A nanobody against a Deinococcus RelE/ParE family toxin

The surface covered by the nanobody was a largely helical patch on a type II toxin-antitoxin system RelE/ParE family toxin from Deinococcus. It combined exposed nonpolar side chains with acidic residues and a histidine.

Target sequence: MPRKKKPTEPATTPTFEFLVKFDAHAAADLERIDDHATVTAILQQSMGLRTEPLKQGKPLKKALKGYRCVQVTGQHHQIVYRVIKQAENVVIAVVSVHINRDRDANDSAGDRLR

Starting nanobody sequence: QVQLVESGGGSVQAGGSLRLSCAASGNTSSIYRMGWFRQGPGKEREGVASIATITDYTYYTDSVKGRFTISQDNAKNTIYLQMNSLKPEDTAMYFCAGVEEPRFRKLRASDYDYWGRGTQVTVSS

Predicted starting complex, target first:
Amino acid sequence: MPRKKKPTEPATTPTFEFLVKFDAHAAADLERIDDHATVTAILQQSMGLRTEPLKQGKPLKKALKGYRCVQVTGQHHQIVYRVIKQAENVVIAVVSVHINRDRDANDSAGDRLR
Amino acid sequence: QVQLVESGGGSVQAGGSLRLSCAASGNTSSIYRMGWFRQGPGKEREGVASIATITDYTYYTDSVKGRFTISQDNAKNTIYLQMNSLKPEDTAMYFCAGVEEPRFRKLRASDYDYWGRGTQVTVSS
């Protein structure tokens, strides 16, 4: 049973639910991968962002300021995401999944978001 | 092991609506994709709609696009098929199906591992 505490400011409280959501482009990226081990690893990495999402990966710059990028463990893929605070939830919005081919993740995600 | 139970079938006149439900139980966290399939009299089983449970990405066969909507309630481990503007050719046994692995083919029955017993939908003219 979860222990209840008196409500505090919602910005950092453990009472908020951390949710991972995939936008349409990221969901489509996953549907094009036909290797199930790769898809599973990407999903595991994405769900892992529920834990301290602002301390994982690295921030992106320029057109993608406000987004972060994290490497998928054991794969060549990167996940681009951002953290959105809503009323009772912290949403980790995954906006891109792509192969890291020594390109700046910023450039790849920027093309998608335009 | 996963068990799937369909409900909501029945008889309706053309132009009517039905909502099917499929409740999953057992080791449901392992399911990557769930879907609806149907088999009409004298026809082969065909895919109708599917949904990736984590991403909500959906697929529809062309004949139901714009009329049917697949959705899910993850808290209840349940998927739905809202069927509007029903036609006599939608008459079929409707089956819920699930699969644990991502597959390239989203509406191919042979790629699905778990199956319900089906619920009958009959659309009269």

Residues were numbered sequentially along each chain, without an antibody numbering scheme. All structures and changes in binding were computed, and none was confirmed by measurement.

At the start, all three binding loops of the nanobody converged on target Glu31: Tyr32 and Arg33 from CDR1, Tyr57 and Tyr59 from CDR2, and Lys106 from CDR3. CDR2 also covered target Phe22, Ala27, Ala28 and Leu43, while CDR3 reached target Asp34, His36 and Val39. Each candidate was made from the best design so far, called the template, and compared with it.

In terms of predicted binding, Arg33Lys was a step backward from the template. The CDR1 arginine had formed a salt bridge with target Glu31, whereas the lysine candidate could not be placed reliably on the toxin. Since the positive charge was preserved, arginine's longer reach or its broad guanidinium group may have mattered.

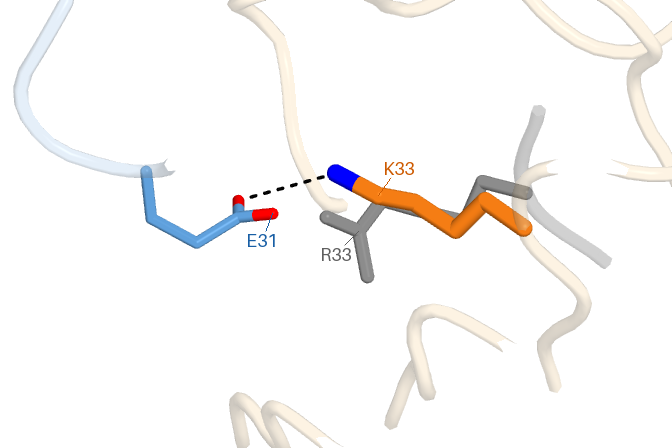
Arg33Lys is shown near target Glu31, with the old side chain gray, the new one orange and the target blue. These views use one predicted model apiece and draw its polar contacts as dashes; the text goes by what most predictions agree on, which may be fewer bonds.

In the presence of Tyr57Arg + Pro102Leu, modelled binding appeared greatly diminished. Tyr57 in CDR2 had rested against target Ala27, Ala28 and Glu31, and Pro102 in CDR3 against target His36 and Val39. With both rings replaced by flexible chains, no dependable complex emerged, and neither substitution could be blamed alone.

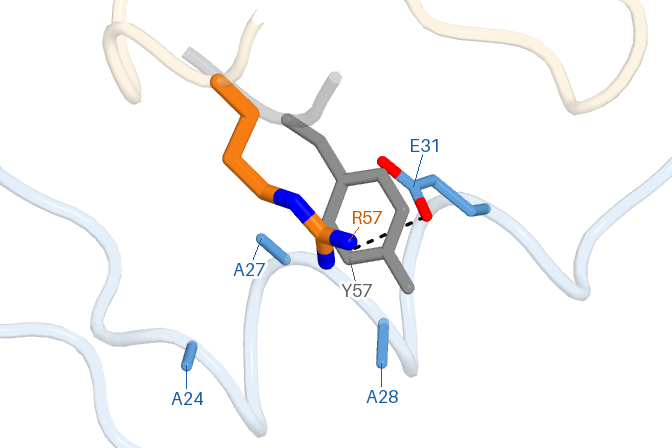
Tyr57Arg is shown with target Ala24, Ala27, Ala28 and Glu31.

Against the template, Thr55Asn + Glu101Lys + Phe104Asp was predicted to make a far poorer binder. Thr55 in CDR2 had touched target Phe22 and Ala27, while Glu101 and Phe104 in CDR3 had met target His36 and Asp34, respectively. An aspartate near that acidic residue could have been repelled, but the new arrangement was uncertain and the effects inseparable.

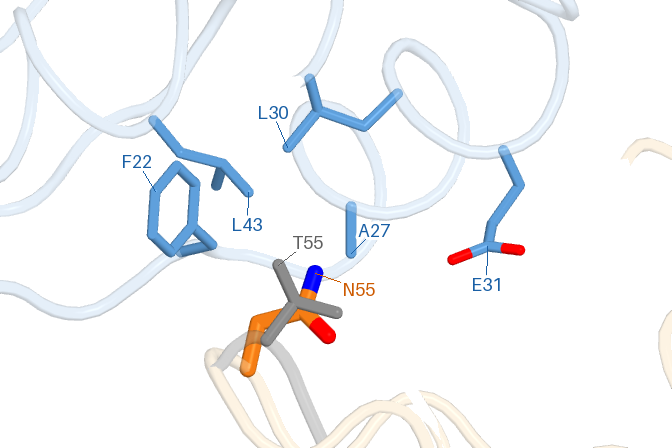
Thr55Asn is overlaid on the earlier pose, near target Phe22, Ala27 and Leu43.

For predicted binding, Tyr57Thr was a large step backward, and the nanobody had no well-defined position. Alanines such as target Ala27 and Ala28 leave a shallow surface on a helix, which a flat ring can cover. Threonine kept a hydroxyl but was probably too short to span it.

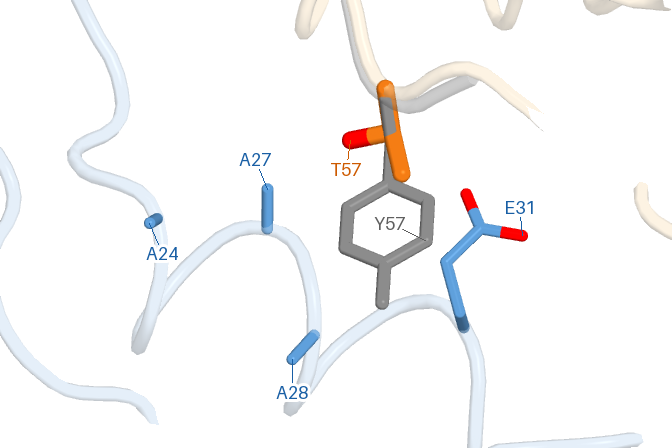
Tyr57Thr is overlaid on the earlier pose, near target Ala27, Ala28 and Glu31.

With Tyr32Leu, computed binding appeared much weaker. This CDR1 tyrosine had hydrogen-bonded to target Glu31 while leaning on target Val39 and Leu43. Leucine offered nonpolar surface without the ring or hydroxyl, though the complex was too uncertain to show which loss mattered.

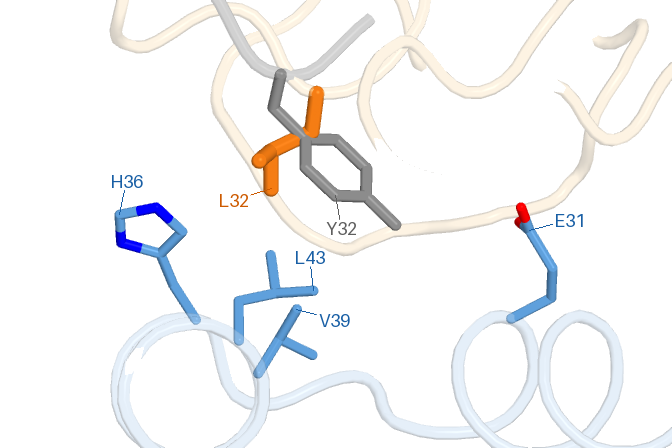
Tyr32Leu is shown with target Glu31, His36, Val39 and Leu43.

Tyr32Arg + Lys106Arg was predicted to leave the nanobody a far poorer binder than the template. Lys106 in CDR3 had engaged both the charge and the backbone of target Glu31. No trustworthy geometry was obtained. Replacing Tyr32 with a charge beside nonpolar target residues was a plausible cause, but the pair did not isolate it.

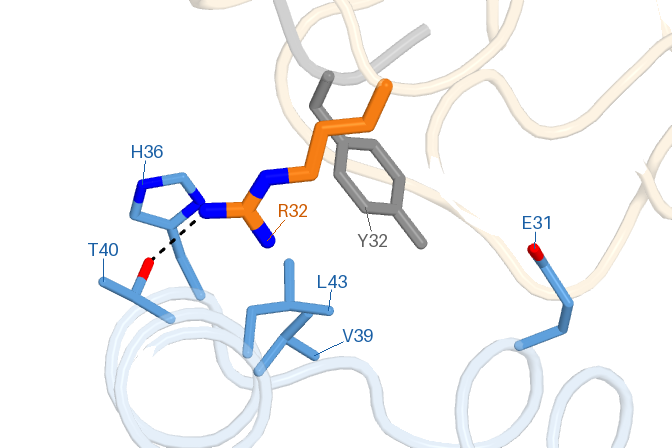
Tyr32Arg is shown with target Glu31, His36, Val39, Thr40 and Leu43.

In terms of modelled binding, Asp56Gly was neither a gain nor a loss. Although it lay between CDR2 residues that touched the toxin, position 56 made no lasting contact as either amino acid. The starting design remained the template.

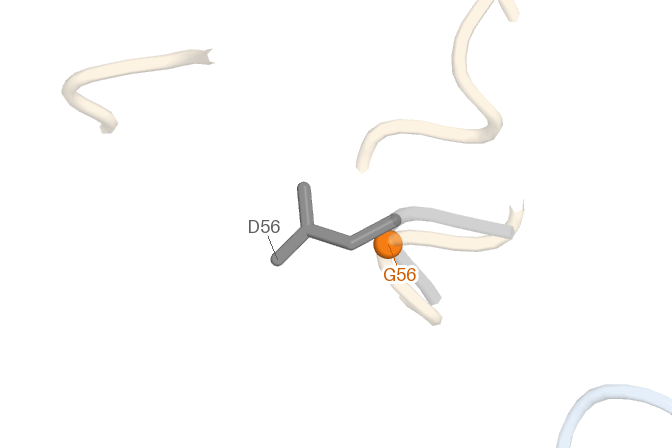
Asp56Gly is shown with no target residue close enough to draw.

In the presence of Phe104Arg, predicted binding appeared enhanced, and this candidate became the template. The CDR3 phenylalanine had lain against target Asp34, which the arginine only grazed. A positive charge probably suited this acidic neighbourhood better, even without close packing.

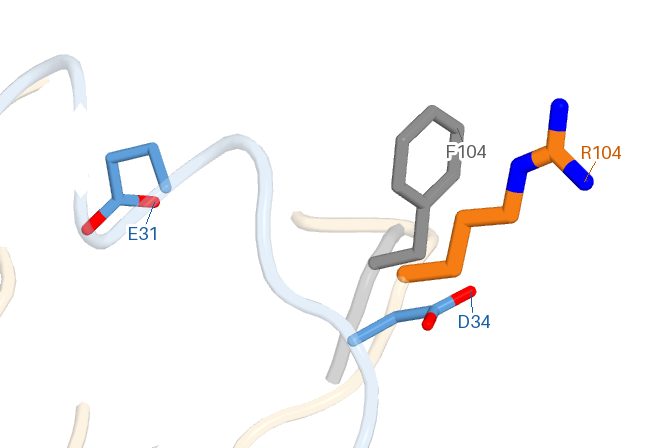
Phe104Arg is shown with target Glu31 and Asp34.

Against the new template, Arg103Thr was predicted to make a better binder, and it too was retained. Neither residue at this CDR3 position touched the target consistently, so direct contacts did not explain the gain.

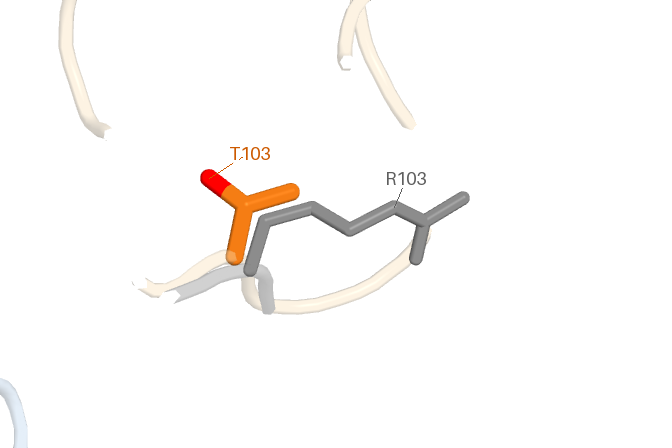
Arg103Thr is shown with no target residue within drawing range.

For computed binding, Arg33Leu + Tyr59Phe + Arg104Gly was a large step backward. In the template, Arg33 and Arg104 formed salt bridges with target Glu31 and Asp34, respectively, and Tyr59 lay against the same glutamate. The candidate lacked both charges and the hydroxyl and found no convincing placement, perhaps because the acidic patch had lost too many partners.

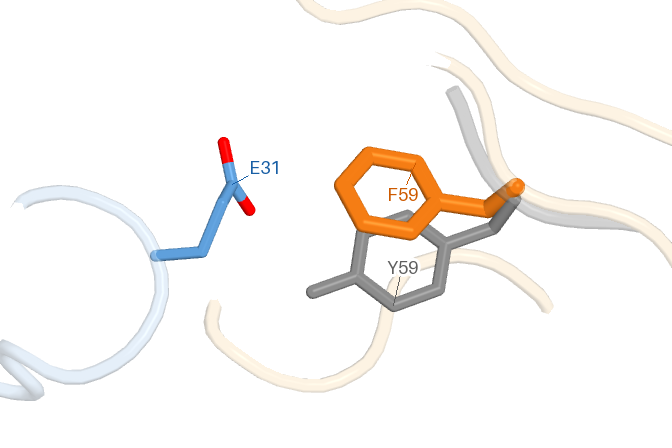
Tyr59Phe is overlaid on the earlier pose, beside target Glu31.

With Arg104Phe, modelled binding appeared diminished. The restored phenylalanine lay against target Asp34 and Asp35 in a shifted pose, but the salt bridge to Asp34 was gone. The exchange had now favored arginine in both directions, suggesting that charge served this acidic stretch better than aromatic bulk.

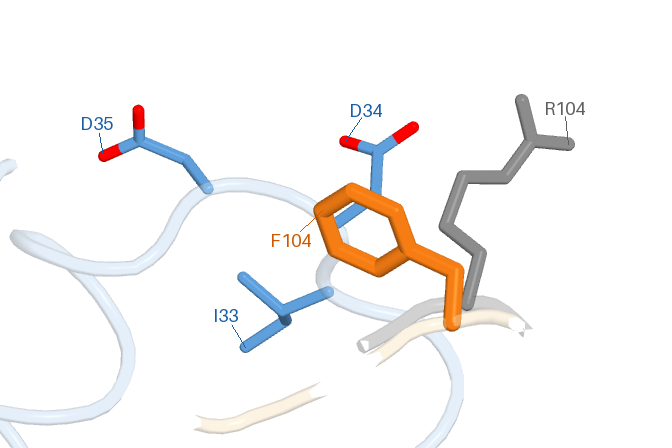
Arg104Phe is shown with target Ile33, Asp34 and Asp35.

Relative to the template, Tyr32Asn was expected to give a poorer binder. The short amide lost the hydrogen bond to target Glu31 and the packing against Val39, and only brushed Leu43. The nanobody shifted and its Pro102 gained a backbone hydrogen bond to target His36, apparently without making up the loss.

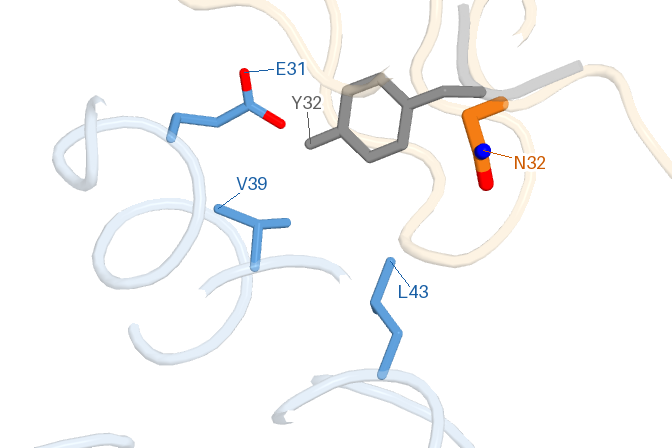
Tyr32Asn is shown with target Glu31, Val39 and Leu43.

In terms of predicted binding, Tyr57Met was a major setback, with no reliable binding geometry. Methionine is hydrophobic but narrow and flexible, so nonpolar character alone seemed insufficient to replace the ring over target Ala27 and Ala28.

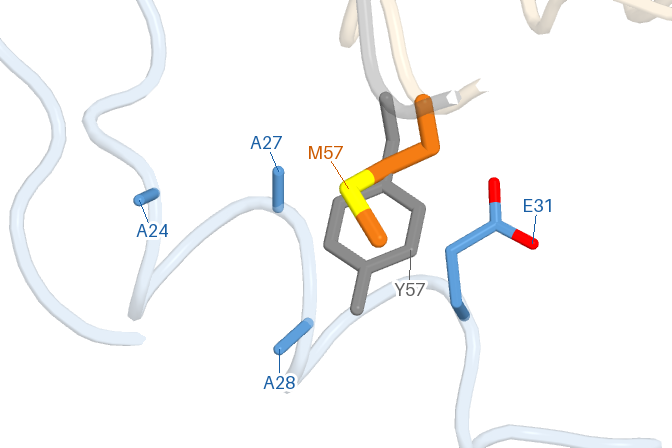
Tyr57Met is shown with target Ala24, Ala27, Ala28 and Glu31.

In the presence of Tyr57Trp, computed binding appeared sharply reduced, and the contacts could not be assigned. Tryptophan retained aromatic character but was larger and lacked the hydroxyl. The site therefore seemed to call for tyrosine's particular shape or polarity.

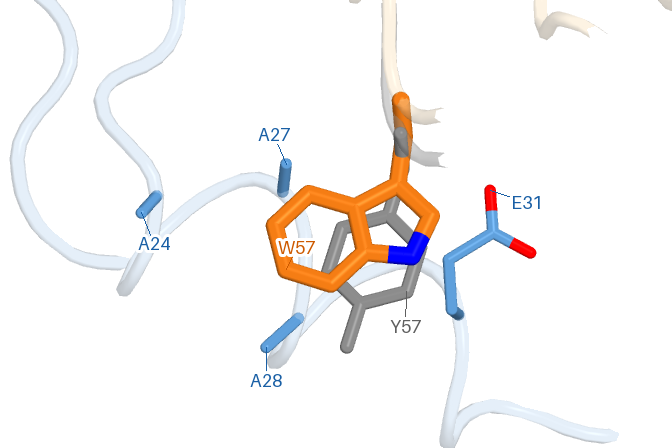
Tyr57Trp is shown with target Ala24, Ala27, Ala28 and Glu31.

Against the template, Pro102Thr + Lys106Arg was predicted to make a better binder, and both CDR3 substitutions were carried forward. Thr102 preserved proline's packing against target His36 and Val39 and added hydrogen bonding to the histidine; unlike proline, threonine has a hydroxyl and a backbone NH. Arg106 kept the salt bridge to target Glu31 and bonded to its backbone, which lysine no longer did in this template. Either could have supplied the gain.

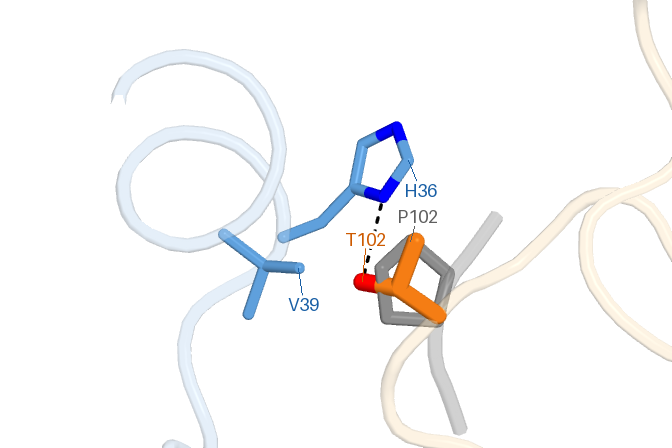
Pro102Thr is shown with target His36 and Val39.

For modelled binding, Ala52Asn + Glu101Asn was neither an advance nor a retreat. Ala52 in CDR2 had skimmed target Glu31, and Asn52 also lightly met target Leu30 and Leu43, while Asn101 stayed against target His36. Binder Ile54 gained contact with target Met47, but Tyr32 and Thr102 each lost a hydrogen bond, to target Glu31 and His36 respectively, and Thr103 left target Asp35. These changes may have cancelled, and the pair was not retained.

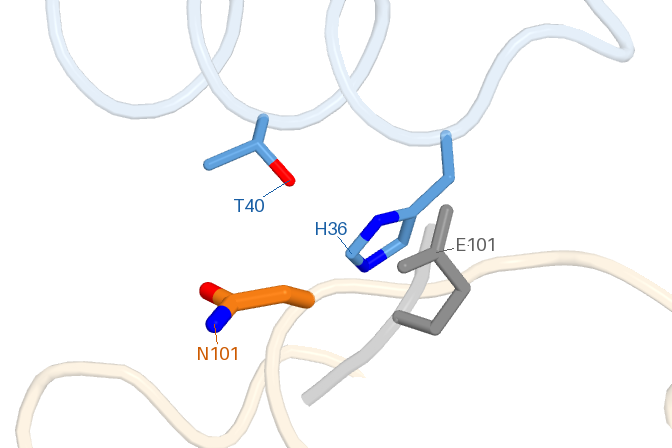
Glu101Asn is shown with target His36 and Thr40, the old binder overlaid on the new pose.

With Glu101Asn alone, predicted binding appeared unaffected, and the template stood. Both side chains rested against target His36, suggesting that this contact did not require a negative charge.

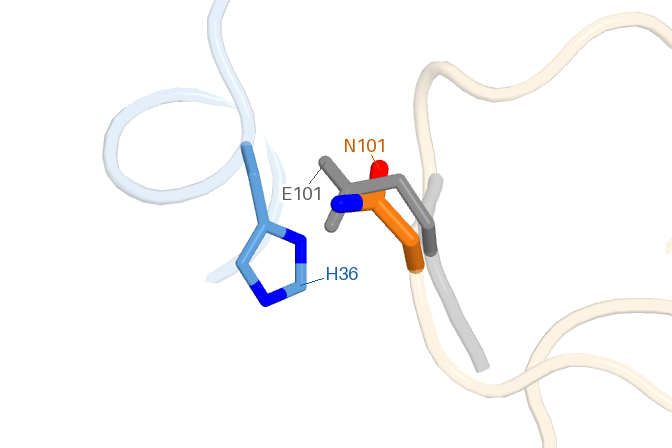
Glu101Asn is shown beside target His36.

Tyr57Glu was predicted to leave the nanobody a far poorer binder than the template, with no settled position on the toxin. It brought a negative charge near target Glu31, but because neutral and positive replacements had also fared badly, loss of the tyrosine's fit was the likelier common cause.

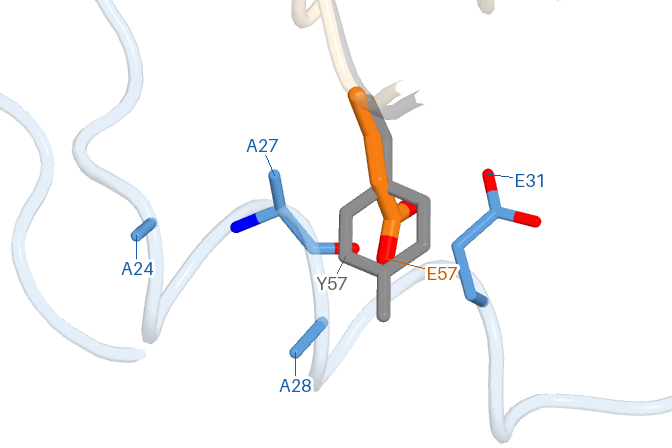
Tyr57Glu is overlaid on the earlier pose, near target Ala27, Ala28 and Glu31.

In terms of predicted binding, Ala52Asn + Val99Gln + Glu101Asn was an improvement, and the candidate became the template. The pose shifted: Asn52 lightly touched target Glu31 and Leu43, and Asn101 left target His36 to graze Thr40. Binder Ile54 reached target Met47, while Tyr32 and Tyr59 lost their hydrogen bonds to target Glu31, and Tyr59 its packing too. Since the two asparagines had been neutral together, Val99Gln in CDR3 made the difference in their company. Neither valine nor glutamine there held a steady target contact, so the effect was presumably indirect, perhaps through loop shape.

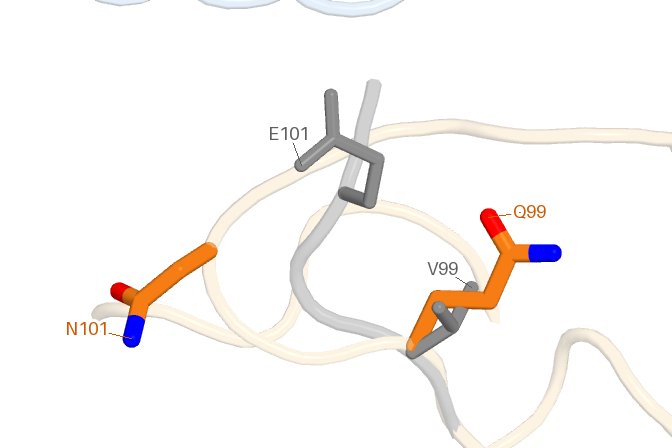
Glu101Asn + Val99Gln is shown with the old binder overlaid on the new pose and no target residue close enough to draw.

This candidate was the best overall and was predicted to bind far better than the starting nanobody. It carried Ala52Asn + Val99Gln + Glu101Asn + Pro102Thr + Arg103Thr + Phe104Arg + Lys106Arg, and its interface was modelled with moderate confidence.

Final nanobody sequence: QVQLVESGGGSVQAGGSLRLSCAASGNTSSIYRMGWFRQGPGKEREGVASINTITDYTYYTDSVKGRFTISQDNAKNTIYLQMNSLKPEDTAMYFCAGQENTTRRRLRASDYDYWGRGTQVTVSS

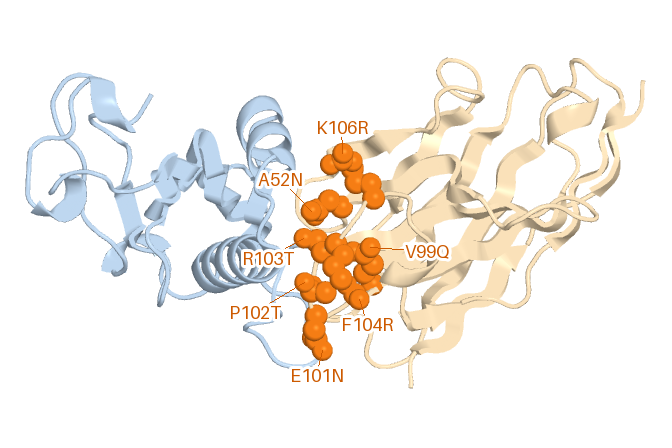
The final complex is shown with the target pale blue, the binder pale orange and side chains that differ from the start as orange spheres.

Taken together, the predictions favored a binder that met target Glu31 with salt bridges from Arg33 and Arg106, and covered target Ala27 and Ala28 with Tyr57. Binder Ile54 supplied nonpolar packing against target Phe22, Leu43 and Met47, with Thr55 alongside. Binder Met34, Thr53 and framework Ile79 also touched the target's N-terminus, although no substitution tested those contacts.

In CDR3, the predictions favored neutral polar residues at 99, 102 and 103 and arginine at 104. In the final model, Thr102 hydrogen-bonded to target Thr40, the Thr103 backbone bonded to target His36, and Arg104 lay against that histidine, so the loop's exact partners depended on the pose. Binder position 56 tolerated glycine, and 101 tolerated asparagine. The changes to avoid, on these predictions, were replacing Tyr57, exchanging Arg33 even for lysine, trading Tyr32 for a smaller side chain, and returning position 104 to phenylalanine.